Scientist: The target is the glycosyl transferase family 1 domain-containing protein from Deinococcus cellulosilyticus.

Target sequence: MYYFPFAMEVKNDSPRQSVKQILCVGKFEQRKNHHLLLQAISGLKEQYAFHVKLVGEVSSKEHEQYMQSICRMIDQLGLQKHVSVLTNIPFVKMHELYEEADLFVLPSANESASVSQLEAMAFGCPVICSDDNGTRFYVEPEKTGYWMKKNDPEDLTRCLEALLSDPEKVQQFSKNCLETLKEVHDPVVLGHKLLEIAQGGKR

Starting antibody Fv, with heavy (HC) and light (LC) chains each numbered sequentially: VH: EVKLVESGGGLVQPGGSLSLSCAASGFTFDYFIETWVRQPPGKALEWLALIENWFGLSTTEYSASVKGRFTISRDNSQSILYLQMNALRAEDSATYYCTRTEDVEIGGQYWGQGTTLTVSS VL: DIQMTQSPASLSVSVGETVTITCRATKNIKDQLAWYQQKQGRSPQLLVYAADNLEDGVPSRFSGSGSGTQFSLRINSLQSEDFGNYYCQHYDPSSRTFGGGTKLEIK

Modelled complex:
Amino acid sequence: MYYFPFAMEVKNDSPRQSVKQILCVGKFEQRKNHHLLLQAISGLKEQYAFHVKLVGEVSSKEHEQYMQSICRMIDQLGLQKHVSVLTNIPFVKMHELYEEADLFVLPSANESASVSQLEAMAFGCPVICSDDNGTRFYVEPEKTGYWMKKNDPEDLTRCLEALLSDPEKVQQFSKNCLETLKEVHDPVVLGHKLLEIAQGGKR
Amino acid sequence: EVKLVESGGGLVQPGGSLSLSCAASGFTFDYFIETWVRQPPGKALEWLALIENWFGLSTTEYSASVKGRFTISRDNSQSILYLQMNALRAEDSATYYCTRTEDVEIGGQYWGQGTTLTVSS
Amino acid sequence: DIQMTQSPASLSVSVGETVTITCRATKNIKDQLAWYQQKQGRSPQLLVYAADNLEDGVPSRFSGSGSGTQFSLRINSLQSEDFGNYYCQHYDPSSRTFGGGTKLEIK
Repeated sequence: MYYFPFAMEVKNDSPRQSVKQILCVGKFEQRKNHHLLLQAISGLKEQYAFHVKLVGEVSSKEHEQYMQSICRMIDQLGLQKHVSVLTNIPFVKMHELYEEADLFVLPSANESASVSQLEAMAFGCPVICSDDNGTRFYVEPEKTGYWMKKNDPEDLTRCLEALLSDPEKVQQFSKNCLETLKEVHDPVVLGHKLLEIAQGGKR
Repeated sequence: EVKLVESGGGLVQPGGSLSLSCAASGFTFDYFIETWVRQPPGKALEWLALIENWFGLSTTEYSASVKGRFTISRDNSQSILYLQMNALRAEDSATYYCTRTEDVEIGGQYWGQGTTLTVSS
Repeated sequence: DIQMTQSPASLSVSVGETVTITCRATKNIKDQLAWYQQKQGRSPQLLVYAADNLEDGVPSRFSGSGSGTQFSLRINSLQSEDFGNYYCQHYDPSSRTFGGGTKLEIK
């Protein structure tokens, strides 16, 4: 059985230095677990300086309802100065958001596949994703990010604090993300591997 | 097919205690406000307490008329809301309703059918 | 605490008439007001939320209006099933006060 990863080129070859800007991208739905990220950072806001951008689609009544509950939670947890909610950002402007980010968090439950975490790695962002994420193997624990336990805000807090407290780890993970893209997800490299499989069927 | 069902009402002596329950079923959204409201026979509705839940974290508020005597709580795993009532008085005799809303801009969107408490000597 | 003064306390009107029930708050509550209908022996049912939004399934002859401290519920072309008690309520995370109620009787 062959696992064939998504292709993605490096988009910013400048490694991240420390975590100041955190990005979470996903439709405003309960399954995407934006609220878990809010719980986790609420416990960290007094020790660390950071800002979180929650970026997502709002295109239905259910999306609006969830987004309103998220805004209410931000107020109740005293996170107004730590979190921005950005809705329906045009695709062309997403490049700027990934370029600003130092860390990408995808806490979604039951996520079958996610190109957005690979997009973040292409900008050198370490990734924290759920351990049930179908594309979690793009993220190598302790090298390019972490797998958090599904639906576990305390484990998300642990993963976040490991990076917030250690800029050298952030720098190393960022470099590893860029190297992973060059070695595994590069379109030329993947093209050669596909050709090898088609010609030889070895191994 | 959401619903709220209160239980636990009955006859209690003055100074006694009683716990009411409200079972919620069919709800899948984990942001909500659940409240207790009472209505003495032939009288107006009176709000007593609320719990606001944000995905497992919660806060509570009480009306002045019951603060210190009543405690609202919730078992999130069973989706059961409770009202513990202590130091009961004759004026606490009423039908007790639980309510729920999943939108902060909507008041009591869902109501149970009520359970009746009578406090008499 | 915010107090809600609801008037009139009772009305007796004929089917087909238009009625208006009013509610005053002791301070500005923006649009955070709901209206409920309660028929005898039943639990209350939401009619209007956020001052002027009709709850799904409520007939269009009901309407809410107002903001700040003054609010109204209007029932056009009153039907026989509309009799019962009506309550306004201010609501926010810290305060959820009901008005004293209006008994609507149909002649």

Colleague: All structures and binding effects here are inferred by computation rather than observed.

Scientist: What does HC D103N do, in CDR-H3?

Colleague: It is predicted to be neutral. The aspartate only grazes target Q68, and so does the asparagine. The swap removes a negative charge while keeping nearly the same shape, so that charge seems to matter little here. The starting sequence remains the working design.

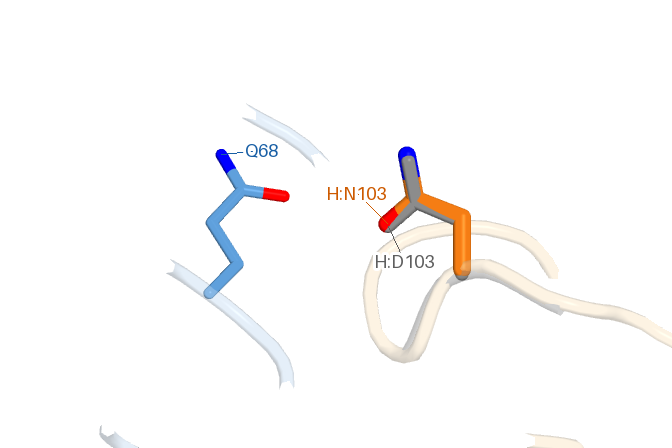
HC D103N beside target Q68, with the old side chain in gray, the new one in orange and target residues in blue. Dashes in these pictures mark polar contacts in a single prediction; the text follows the consensus of the predictions, so the two can differ.

Scientist: And HC F55I, in CDR-H2?

Colleague: That swap is expected to reduce affinity sharply. The phenylalanine ring rests against target Q30, H35, Y66 and S69, while its backbone hydrogen-bonds to target Q39. The mutant yields no reliable binding pose, so its contacts are unknown. Isoleucine is also hydrophobic, but a shorter, branched side chain probably cannot replace a flat ring among these neighbors. HC F55 stays.

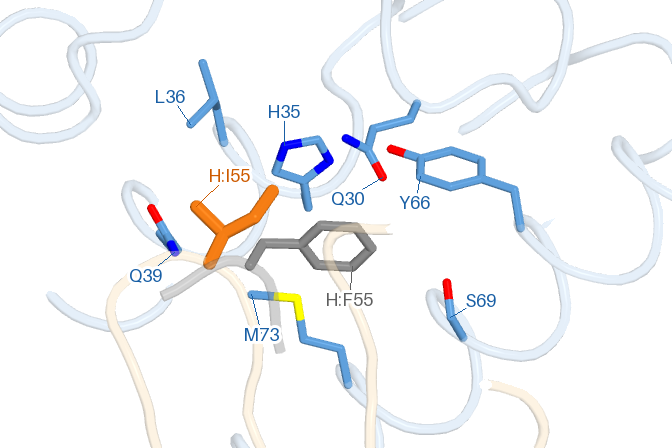
HC F55I laid onto the earlier design's pose, with target Q30, H35, L36, Q39, Y66, S69 and M73.

Scientist: What about reversing a charge in CDR-H3 with HC E105R?

Colleague: The prediction is that it is beneficial. The glutamate hardly reaches target Q68, whereas the arginine lies against target E64 and Q68 and forms a salt bridge with E64. A long, positive side chain plausibly suits this acidic spot on the helix better than another negative one. A salt bridge also appears between LC D56 and target K61, so the gain may not be entirely local. This mutant becomes the working design.

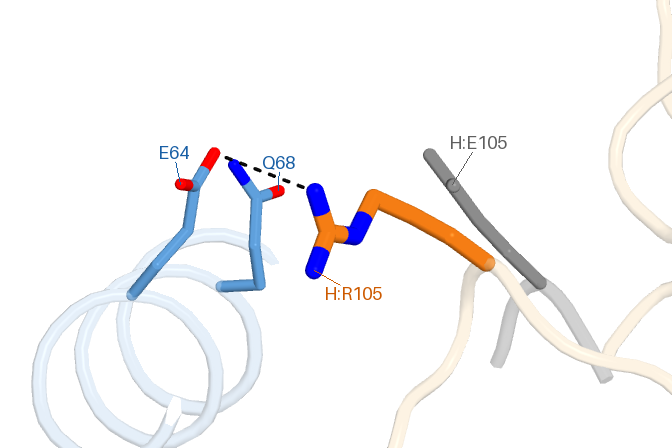
HC E105R with target E64 and Q68.

Scientist: How does HC D30T fare, in CDR-H1?

Colleague: It is predicted to be deleterious. Like the aspartate, the threonine sits against target Q30 and hydrogen-bonds to it through both backbone and side chain. Elsewhere, HC F55 loses touch with target S69. A carboxylate may be a better partner for the glutamine's amide than a hydroxyl is, but such similar contacts don't really explain the decline. The working design keeps HC D30.

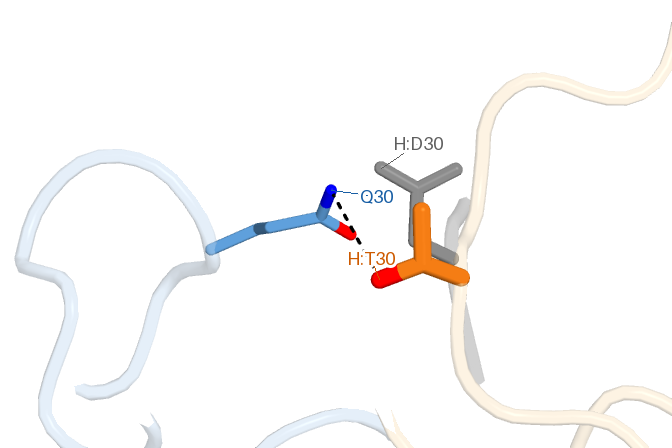
HC D30T with target Q30.

Scientist: What happens next door with HC F29D?

Colleague: Expect it to reduce affinity greatly. The phenylalanine nestles against target Q30, Q65 and Y66, and with aspartate the complex has no dependable predicted arrangement. Although those glutamines are polar, their side chains offer surfaces that a ring can cover, as does the tyrosine. A small, charged group probably gives up that fit and is costly to shield from water. The swap is dropped.

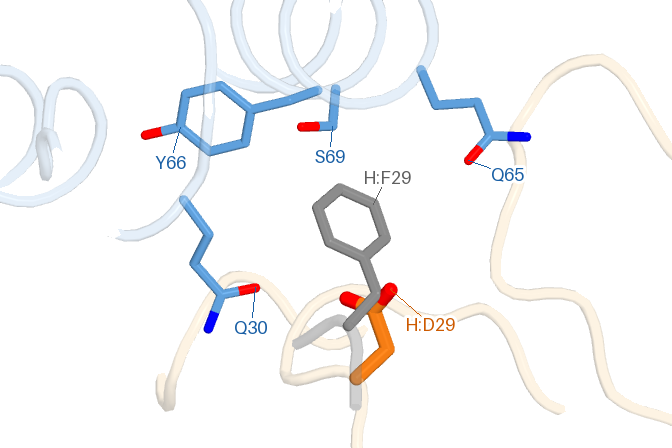
HC F29D with target Q30, Q65, Y66 and S69.

Scientist: And HC Y31E, in the same loop?

Colleague: This one is predicted to be strongly deleterious. The tyrosine leans on target S69 and R72. Glutamate might seem a natural partner for that arginine, yet it makes no consistent contact with the target. HC D30 also loses its hydrogen bonds to target Q30, and HC F29 leaves target Y66. CDR-H2 picks up contacts, HC W54 with target S69 and HC L57 with target Q76 and L77, but they evidently don't compensate. The ring may help seat the whole of CDR-H1, and it stays.

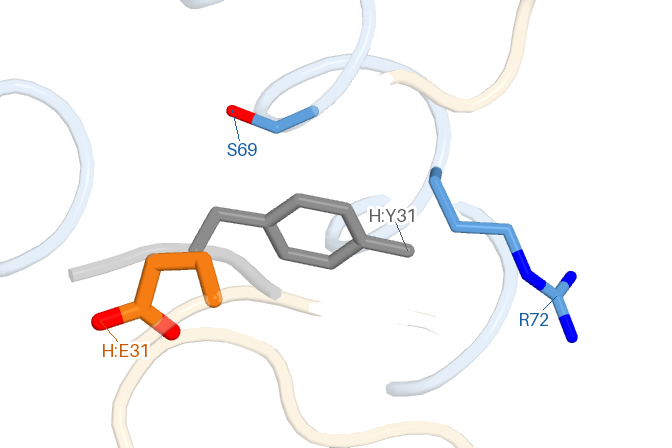
HC Y31E with target S69 and R72.

Scientist: What does shortening an acid in CDR-H2 do, with HC E52D?

Colleague: A large reduction in affinity is expected. The glutamate both lies along target R72 and forms a salt bridge with it. Aspartate keeps the bridge and adds a hydrogen bond to target Q76, but no longer fits snugly against the arginine. HC V104 now meets target R72, while HC L57 loses target Q39 and HC R105 loses its bridge to target E64. My inference is that the shorter acid reaches its partner only by straining the fit elsewhere. HC E52 is retained.

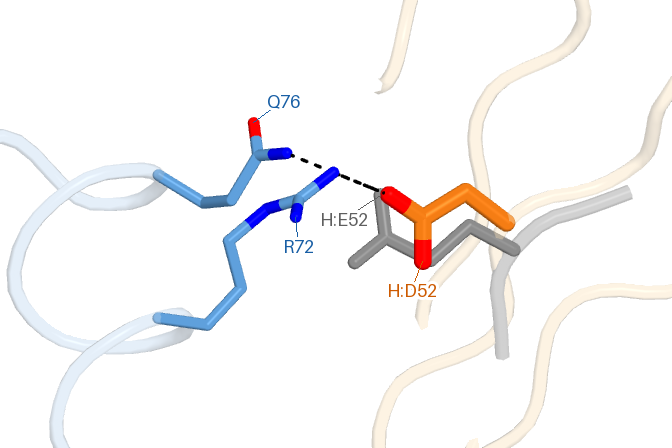
HC E52D with target R72 and Q76.

Scientist: And HC E52W at the same position?

Colleague: It is predicted to be highly deleterious. The salt bridge to target R72 disappears, the tryptophan merely brushes target Q39, and the binder shifts on the target. HC F29 gains target S69, and HC Y31 moves from target R72 to Q76. HC W54 loses target M73, and HC E102 loses its backbone hydrogen bond to target Q65. Together with the aspartate mutant, this suggests that the position needs both the charge and the length of glutamate. The working design is unchanged.

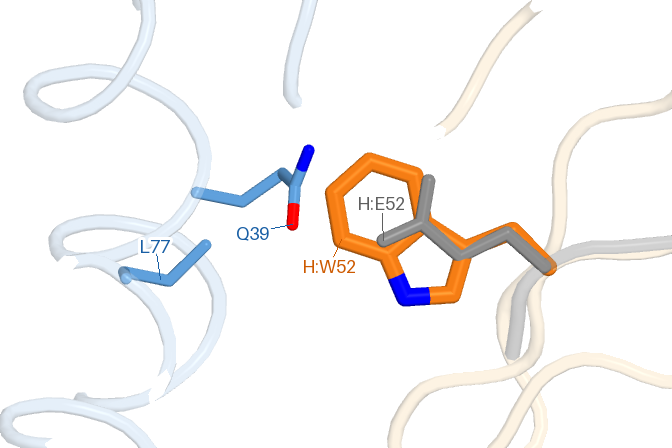
HC E52W with target Q39 and L77, the old binder laid onto the new pose.

Scientist: What about a small polar residue in CDR-H2, HC F55S?

Colleague: Affinity is expected to be much reduced. As with isoleucine, no trustworthy pose emerges. Serine can hydrogen-bond, but it is probably far too small to fill the space the ring occupies among target Q30, H35, Y66 and S69. The phenylalanine stays.

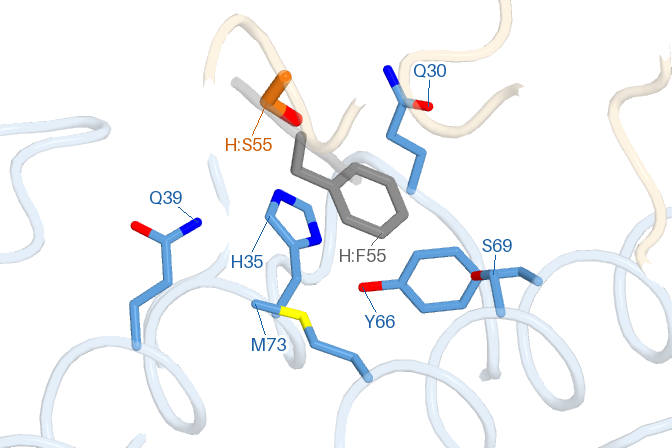
HC F55S laid onto the earlier design's pose, with target Q30, H35, Q39, Y66, S69 and M73.

Scientist: How does HC E102Y do, in CDR-H3?

Colleague: The swap is predicted to be deleterious. With glutamate, the backbone at this position hydrogen-bonds to target Q65. The tyrosine rests against Q65 instead, and the bond is gone. Side chains influence where the backbone lies, so the ring may nudge the loop out of bonding position. We keep HC E102.

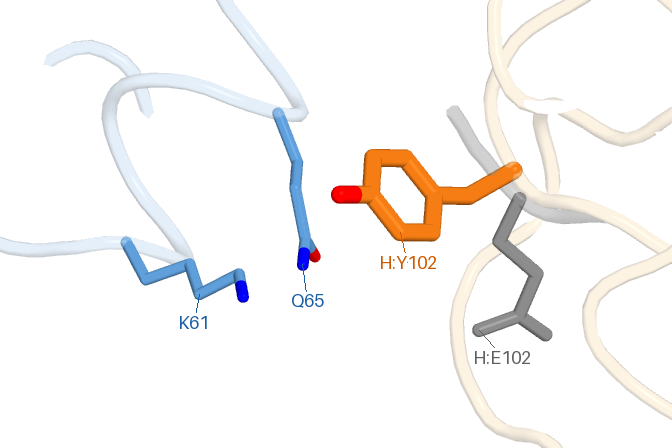
HC E102Y with target K61 and Q65.

Scientist: What if the ring in CDR-H1 grows, with HC F29W?

Colleague: That is expected to reduce affinity substantially. Tryptophan keeps the phenylalanine's contact with target Y66 but gives up Q30 and Q65. HC V104 gains target R72, while HC F55 loses target S69 and HC R105 loses its salt bridge to target E64. Since aspartate also fares poorly here, the site seems to need a ring of about phenylalanine's size. HC F29 remains.

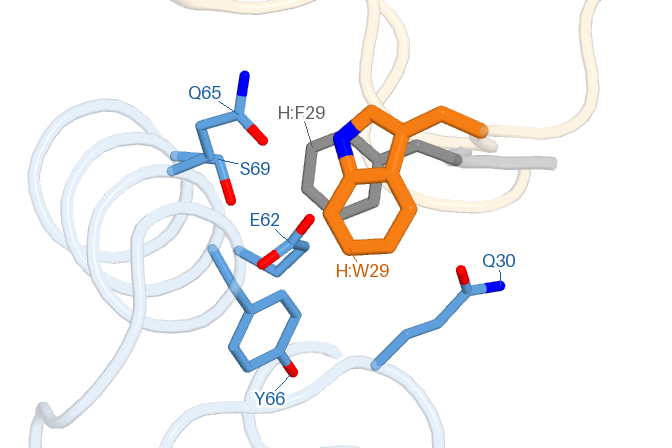
HC F29W with target Q30, E62, Q65, Y66 and S69.

Scientist: What does LC P93F do, in CDR-L3?

Colleague: It is expected to enhance affinity. Proline and phenylalanine both sit against target R72, but an aromatic face can cover more of an arginine and interact favorably with its positive charge, which may account for the gain. Removing proline could also let the loop adjust. Meanwhile, HC V104 takes over the contact with target Q68 from HC R105. The swap joins HC E105R in the working design.

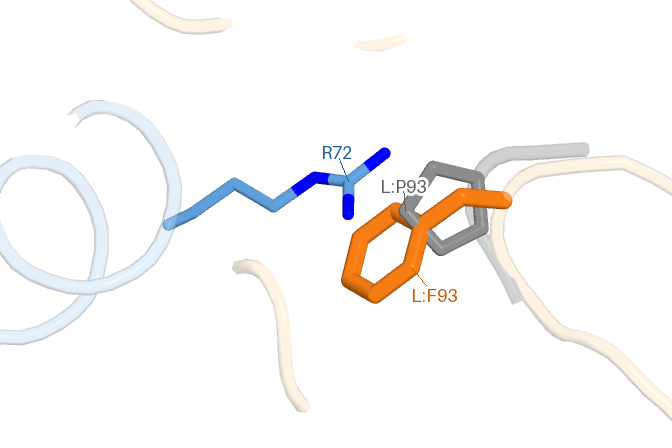
LC P93F with target R72.

Scientist: And HC W54I, in CDR-H2?

Colleague: This mutant is predicted to be beneficial. Isoleucine touches target M73 and Q76, just as tryptophan does in the working design, and HC F55 loses its contact with target Q30. A compact aliphatic side chain may settle more easily against the methionine, though the contacts alone don't explain the improvement. The swap is carried forward into the working design.

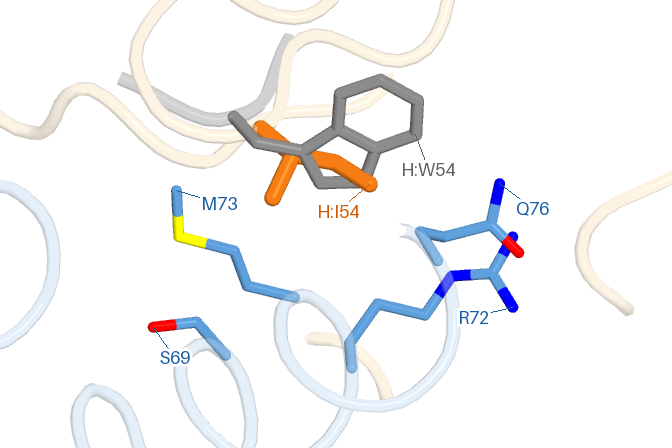
HC W54I with target S69, R72, M73 and Q76.

Scientist: What about adding a hydroxyl next door, with HC F55Y?

Colleague: The predicted effect is neutral. Tyrosine preserves the ring's contacts with target H35, Y66, S69 and M73, reaches target Q30 and hydrogen-bonds to S69, but the backbone bond to target Q39 is lost. These changes may roughly cancel. Set beside isoleucine and serine, the result suggests that the aromatic ring is what matters. The working design keeps phenylalanine.

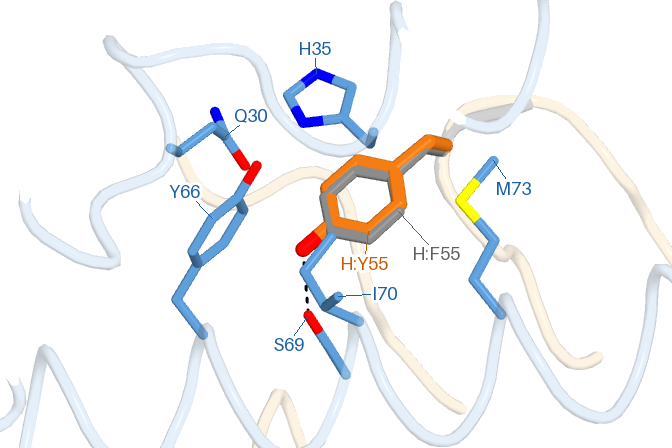
HC F55Y with target Q30, H35, Y66, S69, I70 and M73.

Scientist: Which design is best overall?

Colleague: The one carrying HC W54I + HC E105R + LC P93F. It is expected to enhance affinity greatly over the start, and its interface is predicted with confidence.

Its sequence is: VH: EVKLVESGGGLVQPGGSLSLSCAASGFTFDYFIETWVRQPPGKALEWLALIENIFGLSTTEYSASVKGRFTISRDNSQSILYLQMNALRAEDSATYYCTRTEDVRIGGQYWGQGTTLTVSS VL: DIQMTQSPASLSVSVGETVTITCRATKNIKDQLAWYQQKQGRSPQLLVYAADNLEDGVPSRFSGSGSGTQFSLRINSLQSEDFGNYYCQHYDFSSRTFGGGTKLEIK

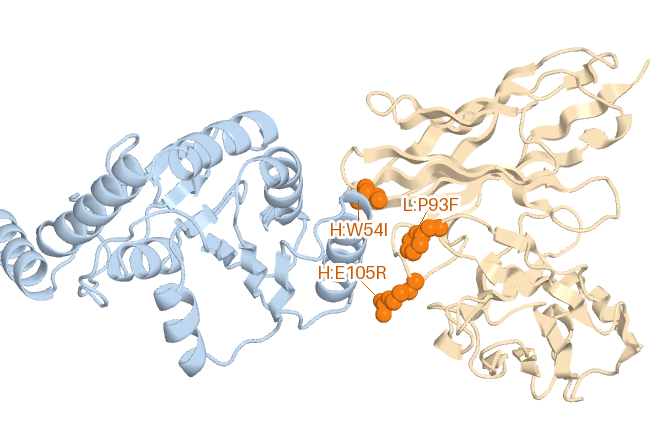
The whole final complex, with the target in pale blue, the binder in pale orange and side chains that differ from the start as orange spheres.

Scientist: So what does this target want from a binder?

Colleague: The predictions favor aromatic rings fitted against its helices: phenylalanine at HC 29 against target Q30, Q65 and Y66, tyrosine at HC 31 against target S69, and phenylalanine or tyrosine at HC 55 against target H35, Y66, S69 and M73. Target R72 is best served by glutamate at HC 52 and a ring at LC 93, while target M73 and Q76 suit a compact hydrophobic residue at HC 54.

Among the polar positions, they favor aspartate at HC 30 for target Q30 and glutamate at HC 102, whose backbone bonds to target Q65. Arginine is preferred to glutamate at HC 105, although its bridge to target E64 does not persist in the final model, whereas the one from LC D56 to target K61 does. HC 103 accepts either aspartate or asparagine.

They argue against replacing the rings at HC 29, 31 and 55 with smaller or charged side chains, adding bulk at HC 29, 52 or 102, and shortening the acid at HC 52. Matching a charge or a chemical class appears insufficient here unless length and shape fit too.